# Reading a Minibinder's Interface with a GAF Domain Protein

The starting design is a 72-residue minibinder that rests two helices against its target, a GAF domain-containing protein from Eubacteriales.

Target sequence: MELKRLEELFQKIVEITGVQDIGYHRIEEGRLKPVYKTQTDTLGIEKWKTVHGQNPVYVKETYILREITEKKQPVEIYDTHNDSRSADAFFLFGLDSIMIIPVVRDDEVKAIICVAAIGKQHQFTREEMDTCCNLADNYLQGTY

Starting design: NEVEPSPKALKLFRAMEKKLHKRFLEVVEEYDGDQEKWVKESWTVYNWIKLVHKDIRQTGKVYDPFKGEILN

Structure prediction before any mutation:
């Protein structure tokens, strides 16, 4: 996986959604492994990787991740503060809304793309979600 | 089954969420350059978030981890 592909993909997702905070995680050994995120004012990529490395997020312990890995379809939460599917990590990073896009290879979710609205809620429409899924397929070209 | 919190509890809960997120950002900035310390302190904030979420879901009340007490 070349990080330039992720950067280009993230820029396109920003153009479609208007949402600036985007992260990419591989799923290995049943947990999220941080790969790359958009550069934002609040947390740099290295500190973000370190937090996730020291505070692993396990798929089996996280309702929304079980759902996305089982259904292999994107999921979204409009109001993380009032949705029982929200992971505890969402509140550590101050997320108000989130869309999660699965990266599926050989009928298995190998990675996820987290598109996070912070400071303001964002309603991810079906059209946005479908478009972003197609972008991920086109830009990643079978890599993960 | 989860307990439905009162409107007052939800207001306190959202204030506590903001305070915990702010504390996380302070830890990251304040201890920049001291990886061992900011990692330990950010882990503490993360566990506090877990405790606060557990309490509101199970009891409908807001735990204040900064003071070690339930908010009224």
């Amino acid at each position: 996986m070349e990080l330039k592909r992720l950067e280009e993909l993230f820029q396109k997702i920003v153009e479609i959604t208007g949402v600036q905070d985007i992260g990419y995680h591989r799923i290995e050994e049943g947990r999220l492994k941080p790969v790359y995120k958009t550069q934002t004012d609040t947390l740099g990529i290295e500190k973000w990787k370190t937090v996730h490395g020291q505070n692993p997020v396990y798929v089996k312990e996280t309702y929304i991740l079980r759902e996305i890995t089982e259904k292999k379809q994107p999921v979204e939460i409009y109001d993380t503060h009032n949705d029982s599917r929200s992971a505890d990590a969402f509140f550590l990073f101050g997320l108000d809304s989130i869309m999660i896009i699965p990266v599926v290879r050989d009928d298995e979710v190998k990675a996820i793309i987290c598109v996070a609205a912070i400071g303001k809620q964002h309603q991810f429409t079906r059209e946005e979600m479908d478009t972003c899924c197609n972008l991920a397929d086109n830009y990643l070209q079978g890599t993960y | 089954n989860e307990v439905e919190p009162s409107p007052k509890a939800l207001k306190l809960f959202r204030a506590m969420e903001k305070k915990l997120h702010k504390r996380f950002l302070e830890v990251v900035e304040e201890y920049d350059g001291d990886q061992e310390k900011w990692v330990k302190e950010s882990w503490t904030v993360y566990n506090w978030i877990k405790l606060v979420h557990k309490d509101i879901r199970q009891t409908g009340k807001v735990y204040d981890p900064f003071k070690g007490e339930i908010l009224n």

The binder's first helix presents E17, H21, F24 and V28, and its second presents W38, V39, Y46, I49, K50 and H53. Together they cover two helical stretches of the target, around K47 to Q54 and D88 to F93, plus neighbouring loops. Every structure and outcome here is a computed prediction, unverified by experiment.

## Step 1

Q: Binder H21 hydrogen-bonds to the backbone of target L92 and G94, and binder K50 leans on target D88. Would H21I with K50N be expected to raise or lower binding?

A: Lower it, most likely, so the start stays. The variant cannot be placed reliably on the target. Isoleucine cannot make histidine's hydrogen bonds, but either substitution could be responsible.

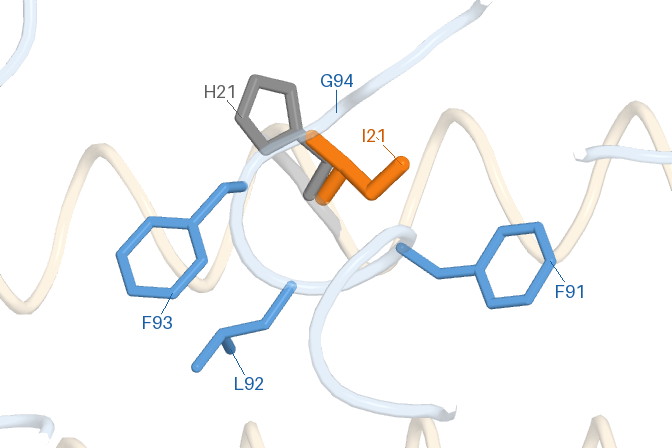
H21I is overlaid on the starting pose, with the old side chain gray, the new one orange and target F91 to G94 blue. In every panel, a dashed line is a polar contact in that particular model; the description keeps to bonds found in a majority of the models.

## Step 2

Q: Binder W38, early in the second helix, rests on target K47, T50 and V51. Should W38F be considered a downgrade?

A: No, it is a large predicted upgrade, and it carries forward. F38 keeps the same partners, so the smaller ring may simply fit better. Binder Y31 now meets target K47 and binder V45 meets target L92, while binder D32 loses its salt bridge to K47.

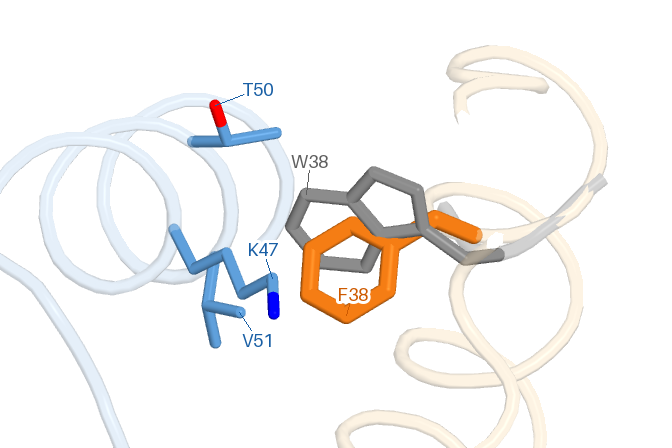
W38F appears beside target K47, T50 and V51.

## Step 3

Q: Binder I49 sits against target D88, F91 and L92, and its neighbour K50 also touches D88. Does I49Y with K50R favour or disfavour binding?

A: The pair strongly disfavours predicted binding and is dropped. No dependable arrangement emerges. Tyrosine may crowd the space that isoleucine fills, though arginine's effect cannot be separated out.

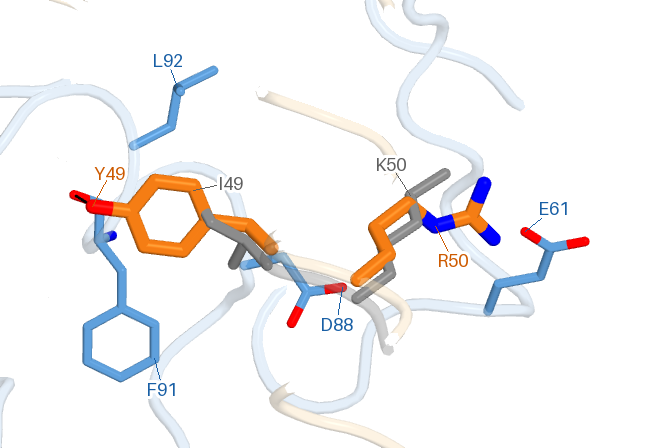
I49Y and K50R appear with target E61, D88, F91 and L92.

## Step 4

Q: Binder E17 hydrogen-bonds to target H81, binder H53 to target D88, and both touch target F91. Would you expect E17W with H53W to help engagement?

A: Yes, it should help, and both are kept. W17 lies against target T80, H81 and F91, and W53 against target S84, S86 and F91. They hydrogen-bond to the backbone of F91 and S86, respectively. Binder F13 also reaches H81 and F91, and binder R14 trades a hydrogen bond to target N82 for a salt bridge to D79. More nonpolar cover around F91 may explain the pair's gain.

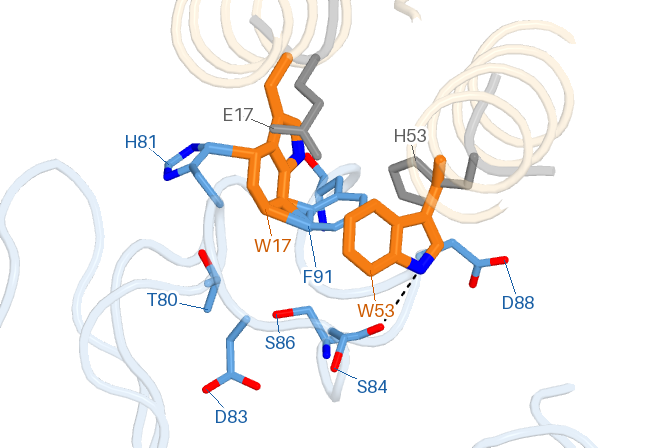
E17W and H53W appear with target T80, H81, S84, S86, D88 and F91.

## Step 5

Q: Binder F24 nestles among target L43, V51, L92 and F93. Relative to the best design so far, would F24L raise or lower binding?

A: Lower it sharply, by prediction, so F24 stays. The variant has no trustworthy placement. Leucine is still hydrophobic, but is probably too small to span this patch, which joins both helical stretches.

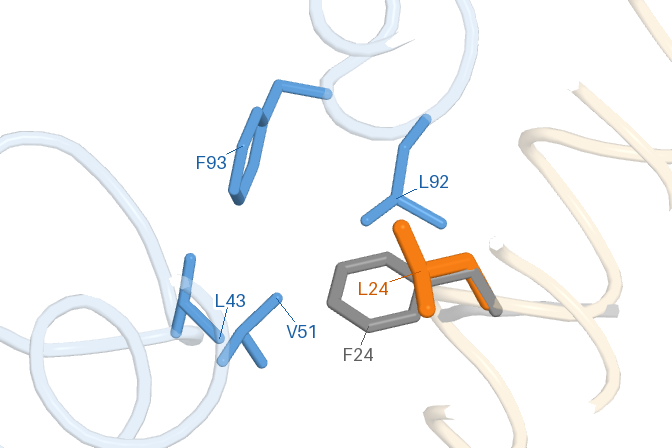
F24L is overlaid on the earlier pose among target L43, V51, L92 and F93.

## Step 6

Q: Besides its hydrogen bonds, binder H21 presses against target F93 and G94. Is H21F, which keeps an aromatic ring, a downgrade?

A: Yes, a large predicted downgrade, and it is discarded. The model finds no convincing complex. With this position changed alone, the likely lesson is that the target's backbone needs the polar partner that histidine's ring nitrogens supply.

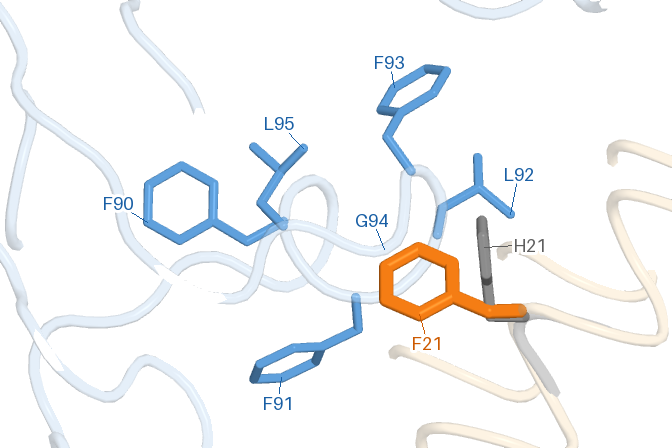
H21F is overlaid on the earlier pose beside target F90 to L95.

## Step 7

Q: Binder Y46, midway along the second helix, touches target N55, D88, A89 and L92. Does Y46F favour or disfavour binding?

A: It disfavours modelled binding, so Y46 remains. Phenylalanine touches the same residues, leaving the loss unexplained by contacts. The hydroxyl may suit the polar surroundings of N55 and D88.

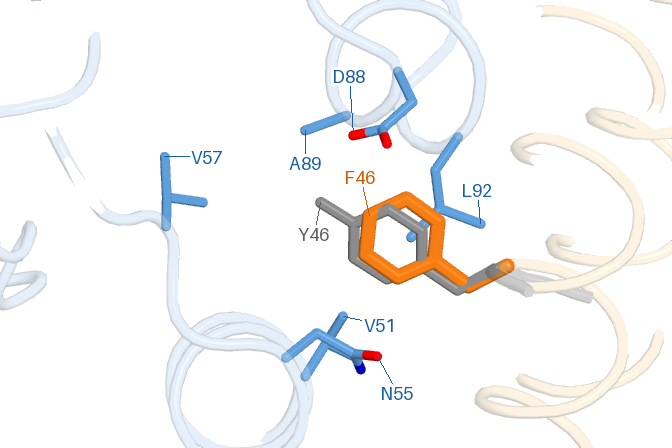
Y46F appears with target N55, D88, A89 and L92.

## Step 8

Q: Binder R57, late in the second helix, only grazes target S84. Would you expect R57M to help the binder engage?

A: No, it should hinder engagement, and R57 stays. Methionine makes fuller contact with S84, so closer contact is no guarantee of improvement. Perhaps this edge of the interface prefers a charged, well-hydrated side chain.

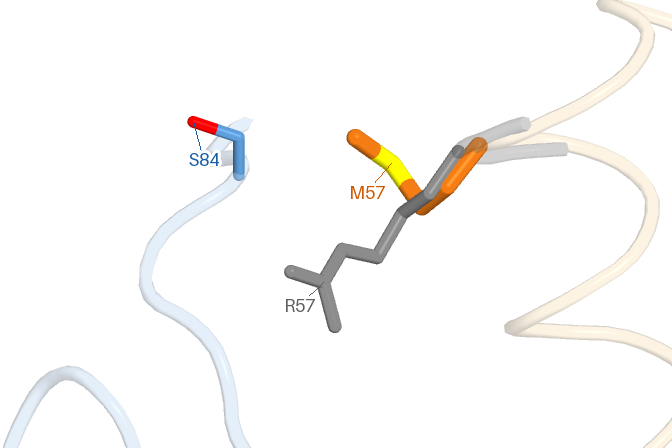
R57M appears beside target S84.

## Step 9

Q: Binder W17 covers target T80, H81 and F91, while binder W43 just brushes target Q54 and N55. Would W17M with W43I raise or lower binding?

A: It is expected to lower binding greatly, and the pair is set aside. Without a reliable structure, contacts offer no explanation. Two large rings disappear together, and either loss might matter.

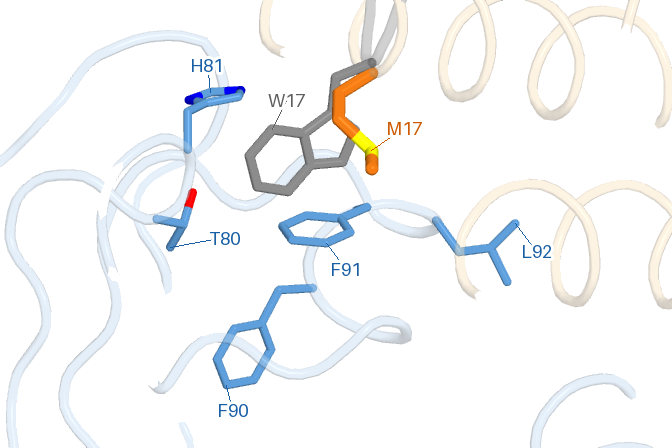
W17M is overlaid on the earlier pose near target T80, H81 and F91.

## Step 10

Q: Binder Y31 leans on target K47, and binder I49 on target D88, F91 and L92. Should Y31F with I49N count as a downgrade?

A: Yes, a large one by prediction, so neither is kept. F31 still meets K47. N49 retains F91 and L92 and hydrogen-bonds to the L92 backbone, but loses D88. Binder Y46 also loses D88, and binder W53 loses target S84. Burying a polar amide against hydrophobic residues is a plausible cost, although Y31F may contribute.

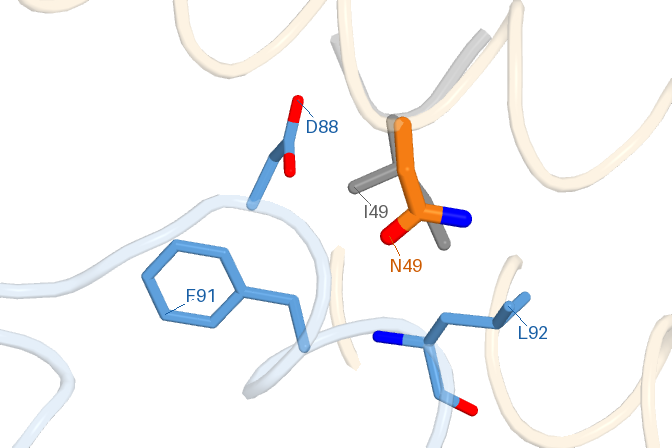
I49N appears with target D88, F91 and L92.

## Step 11

Q: Binder W53 touches target S84, S86 and F91 and hydrogen-bonds to the S86 backbone. Does W53H, a return to the starting residue, favour or disfavour binding?

A: It favours predicted binding and carries forward. H53 keeps F91 and regains its hydrogen bond to target D88, which may be worth more than tryptophan's bulk. Binder Y46 adds target V51, and binder R57 bonds to the backbone of target H81. This suggests that E17W drives the gain in step 4.

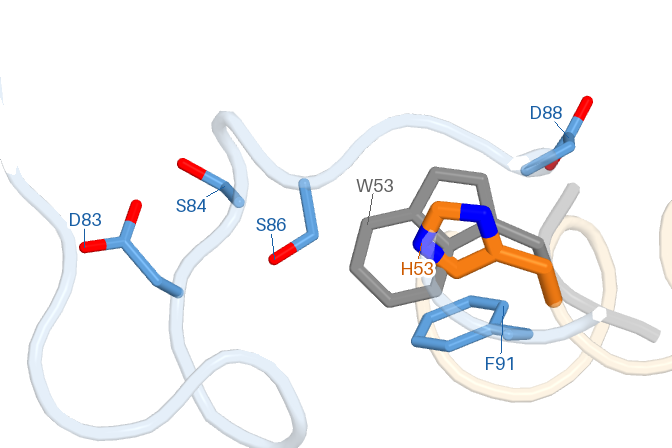
W53H appears with target S84, S86, D88 and F91.

## Step 12

Q: Binder W17 now rests on target H81 and F91, and binder H21 bonds to the backbone of target L92. Would you expect W17I with H21M to help engagement?

A: No, it should hinder engagement severely, and both are dropped. The binder's position becomes uncertain, as with each earlier replacement of H21. Lost hydrogen bonding is again a suspect, though W17I may share the blame.

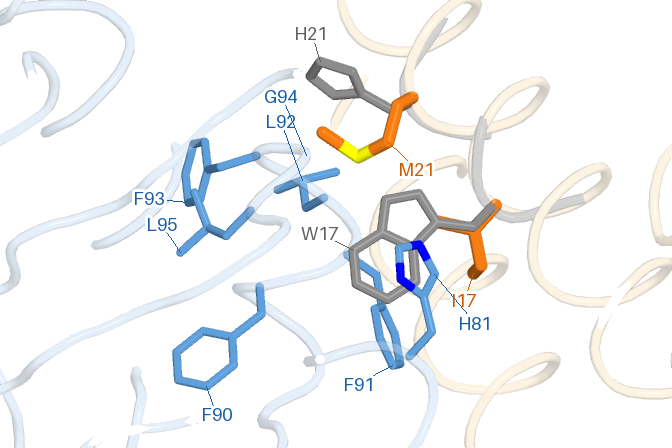
W17I and H21M are overlaid on the earlier pose near target H81 and F90 to L95.

## Step 13

Q: Binder L10 skims target N82, and binder W17 still lies on target H81 and F91. Is L10K with W17M a downgrade from the best design so far?

A: No, it is a large predicted upgrade, and both are kept. K10 settles against N82, while M17 holds H81 and F91. Salt bridges form from binder K18 to target D96 and from binder D32 to target K47. Binder Y31 leaves K47, and binder R14 and R57 lose their hydrogen bonds to H81.

Lysine may suit the polar loop, and flexible methionine may give its neighbours room, but neither earns sole credit. Since W17M also appears in step 9, that loss may reflect W43I or the absence of K10.

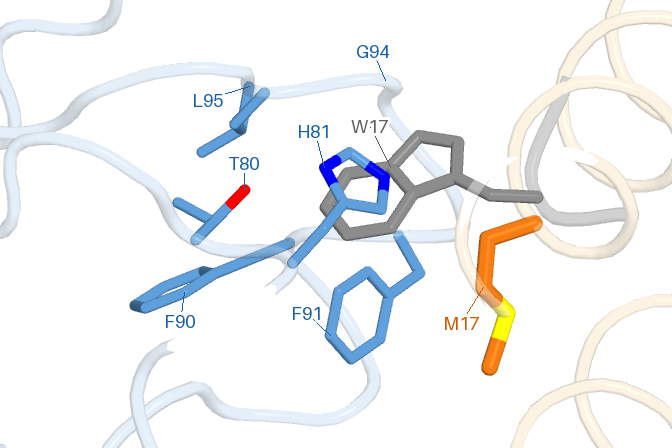
W17M appears with target T80, H81, F91 and G94.

## Step 14

Q: Binder M17 lies along target H81 and F91. Would M17Y be expected to raise or lower binding?

A: Lower it, most likely by a wide margin, so M17 stays. Y17 keeps F91 but leaves H81, reaching target G94 and hydrogen-bonding to the backbone there and at L95. Binder R14 regains its bond to H81, while binder K18 loses its salt bridge to target D96. The new hydrogen bonds apparently do not repay these losses.

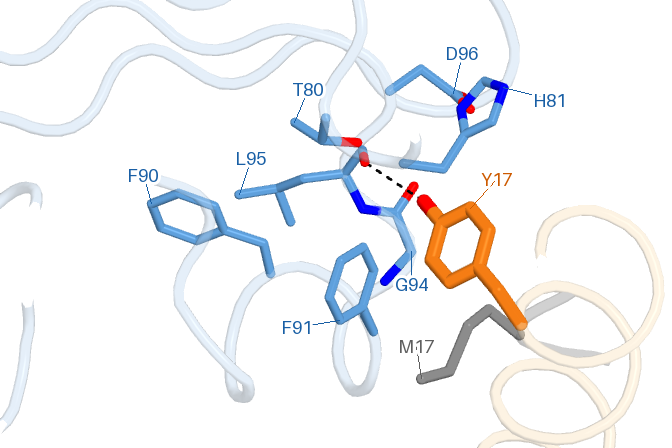
M17Y appears with target H81, F91, G94, L95 and D96.

## Step 15

Q: Binder I49 still contacts target D88, F91 and L92, with binder K50 alongside D88. Should I49Q with K50R be considered a downgrade?

A: Yes, a predicted downgrade, and the pair is left behind. Q49 touches F91 and L92 and bonds to their backbone but loses D88, while R50 adds a hydrogen bond to target N55. Among other shifts, binder D32 loses its salt bridge to target K47. The result fits a preference for a compact hydrophobic residue at position 49, although that position never changes alone.

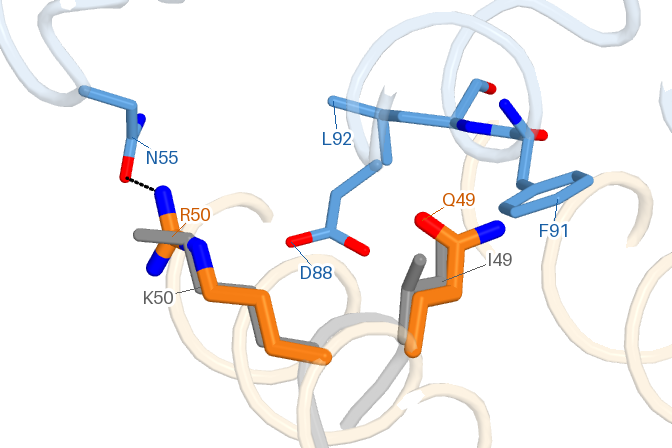
I49Q and K50R appear with target N55, D88, F91 and L92.

## Step 16

Q: Binder V45 makes only glancing contact with target L92. Does V45W favour or disfavour binding?

A: In the prediction it does neither, so V45 remains. Tryptophan finds no lasting partner on the target, and binder I49 slips off target D88. The added bulk probably lies outside the interface.

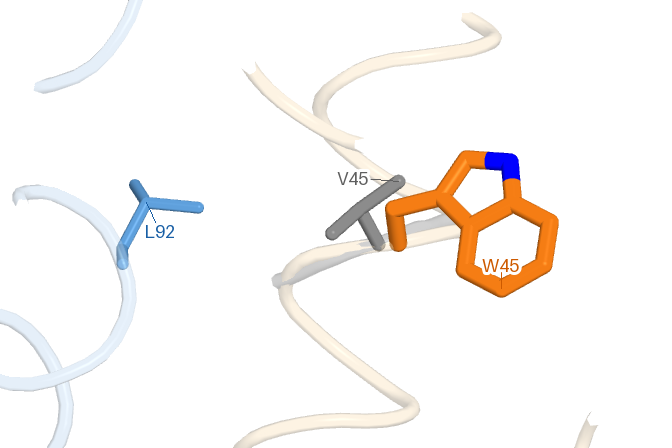
V45W appears near target L92.

## Step 17

Q: Binder V39 touches target Q54 and hydrogen-bonds to it through its own backbone. Would you expect V39L to help engagement?

A: No, modelled engagement seems unaffected, and V39 stays. L39 touches target T50 as well as Q54 but lacks the hydrogen bond. Binder F38 loses T50, and contact from binder Y31 replaces the binder D32 salt bridge at target K47. Gains and losses plausibly cancel.

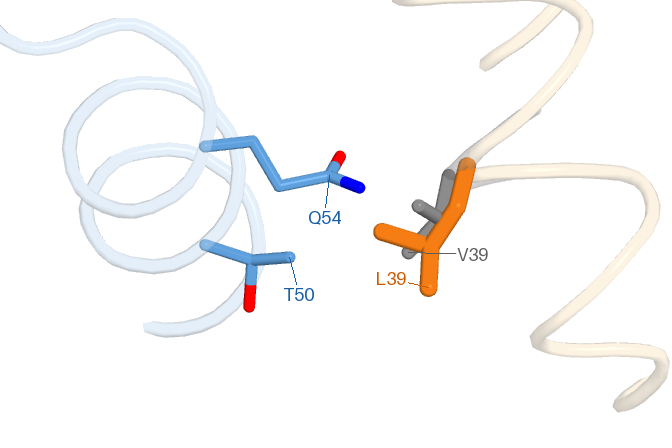
V39L appears beside target T50 and Q54.

## What this target wants

The best design overall comes from step 13. It carries L10K, E17M and W38F, and is predicted to bind far better than the start, with a confidently modelled interface.

Final design: NEVEPSPKAKKLFRAMMKKLHKRFLEVVEEYDGDQEKFVKESWTVYNWIKLVHKDIRQTGKVYDPFKGEILN

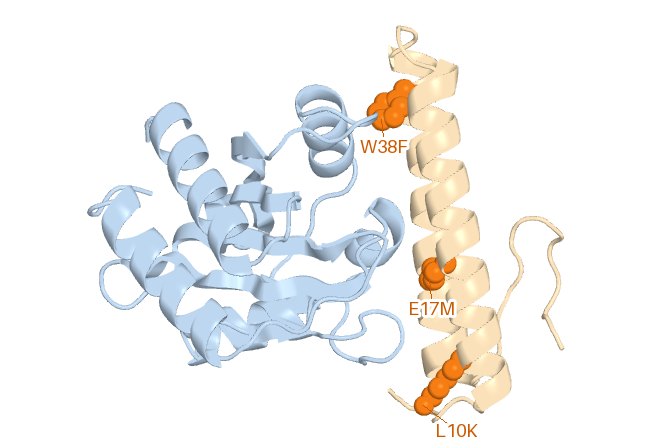
The final complex shows the target in pale blue and the binder in pale orange, with side chains that differ from the start as orange spheres.

The predictions favour a hydrophobic centre, with binder F24, Y46 and I49 gathered around target L92. On one side, phenylalanine suits binder position 38 better than tryptophan against target K47, T50 and V51. On the other, binder position 17 does best with a largely nonpolar side chain covering both target H81 and F91, especially methionine accompanied by K10.

They also favour specific polar partners: binder H21 for the backbone of target L92 and G94, and binder H53 for target D88. Around these, binder R14, K18 and D32 pair with the opposite charges of target D79, D96 and K47.

The predictions argue against shrinking binder F24, making H21 or R57 nonpolar, removing the Y46 hydroxyl or placing tyrosine at 17. More tentatively, they discourage polar or bulky residues at 49. Extra bulk at binder positions 39 and 45 brings no expected benefit.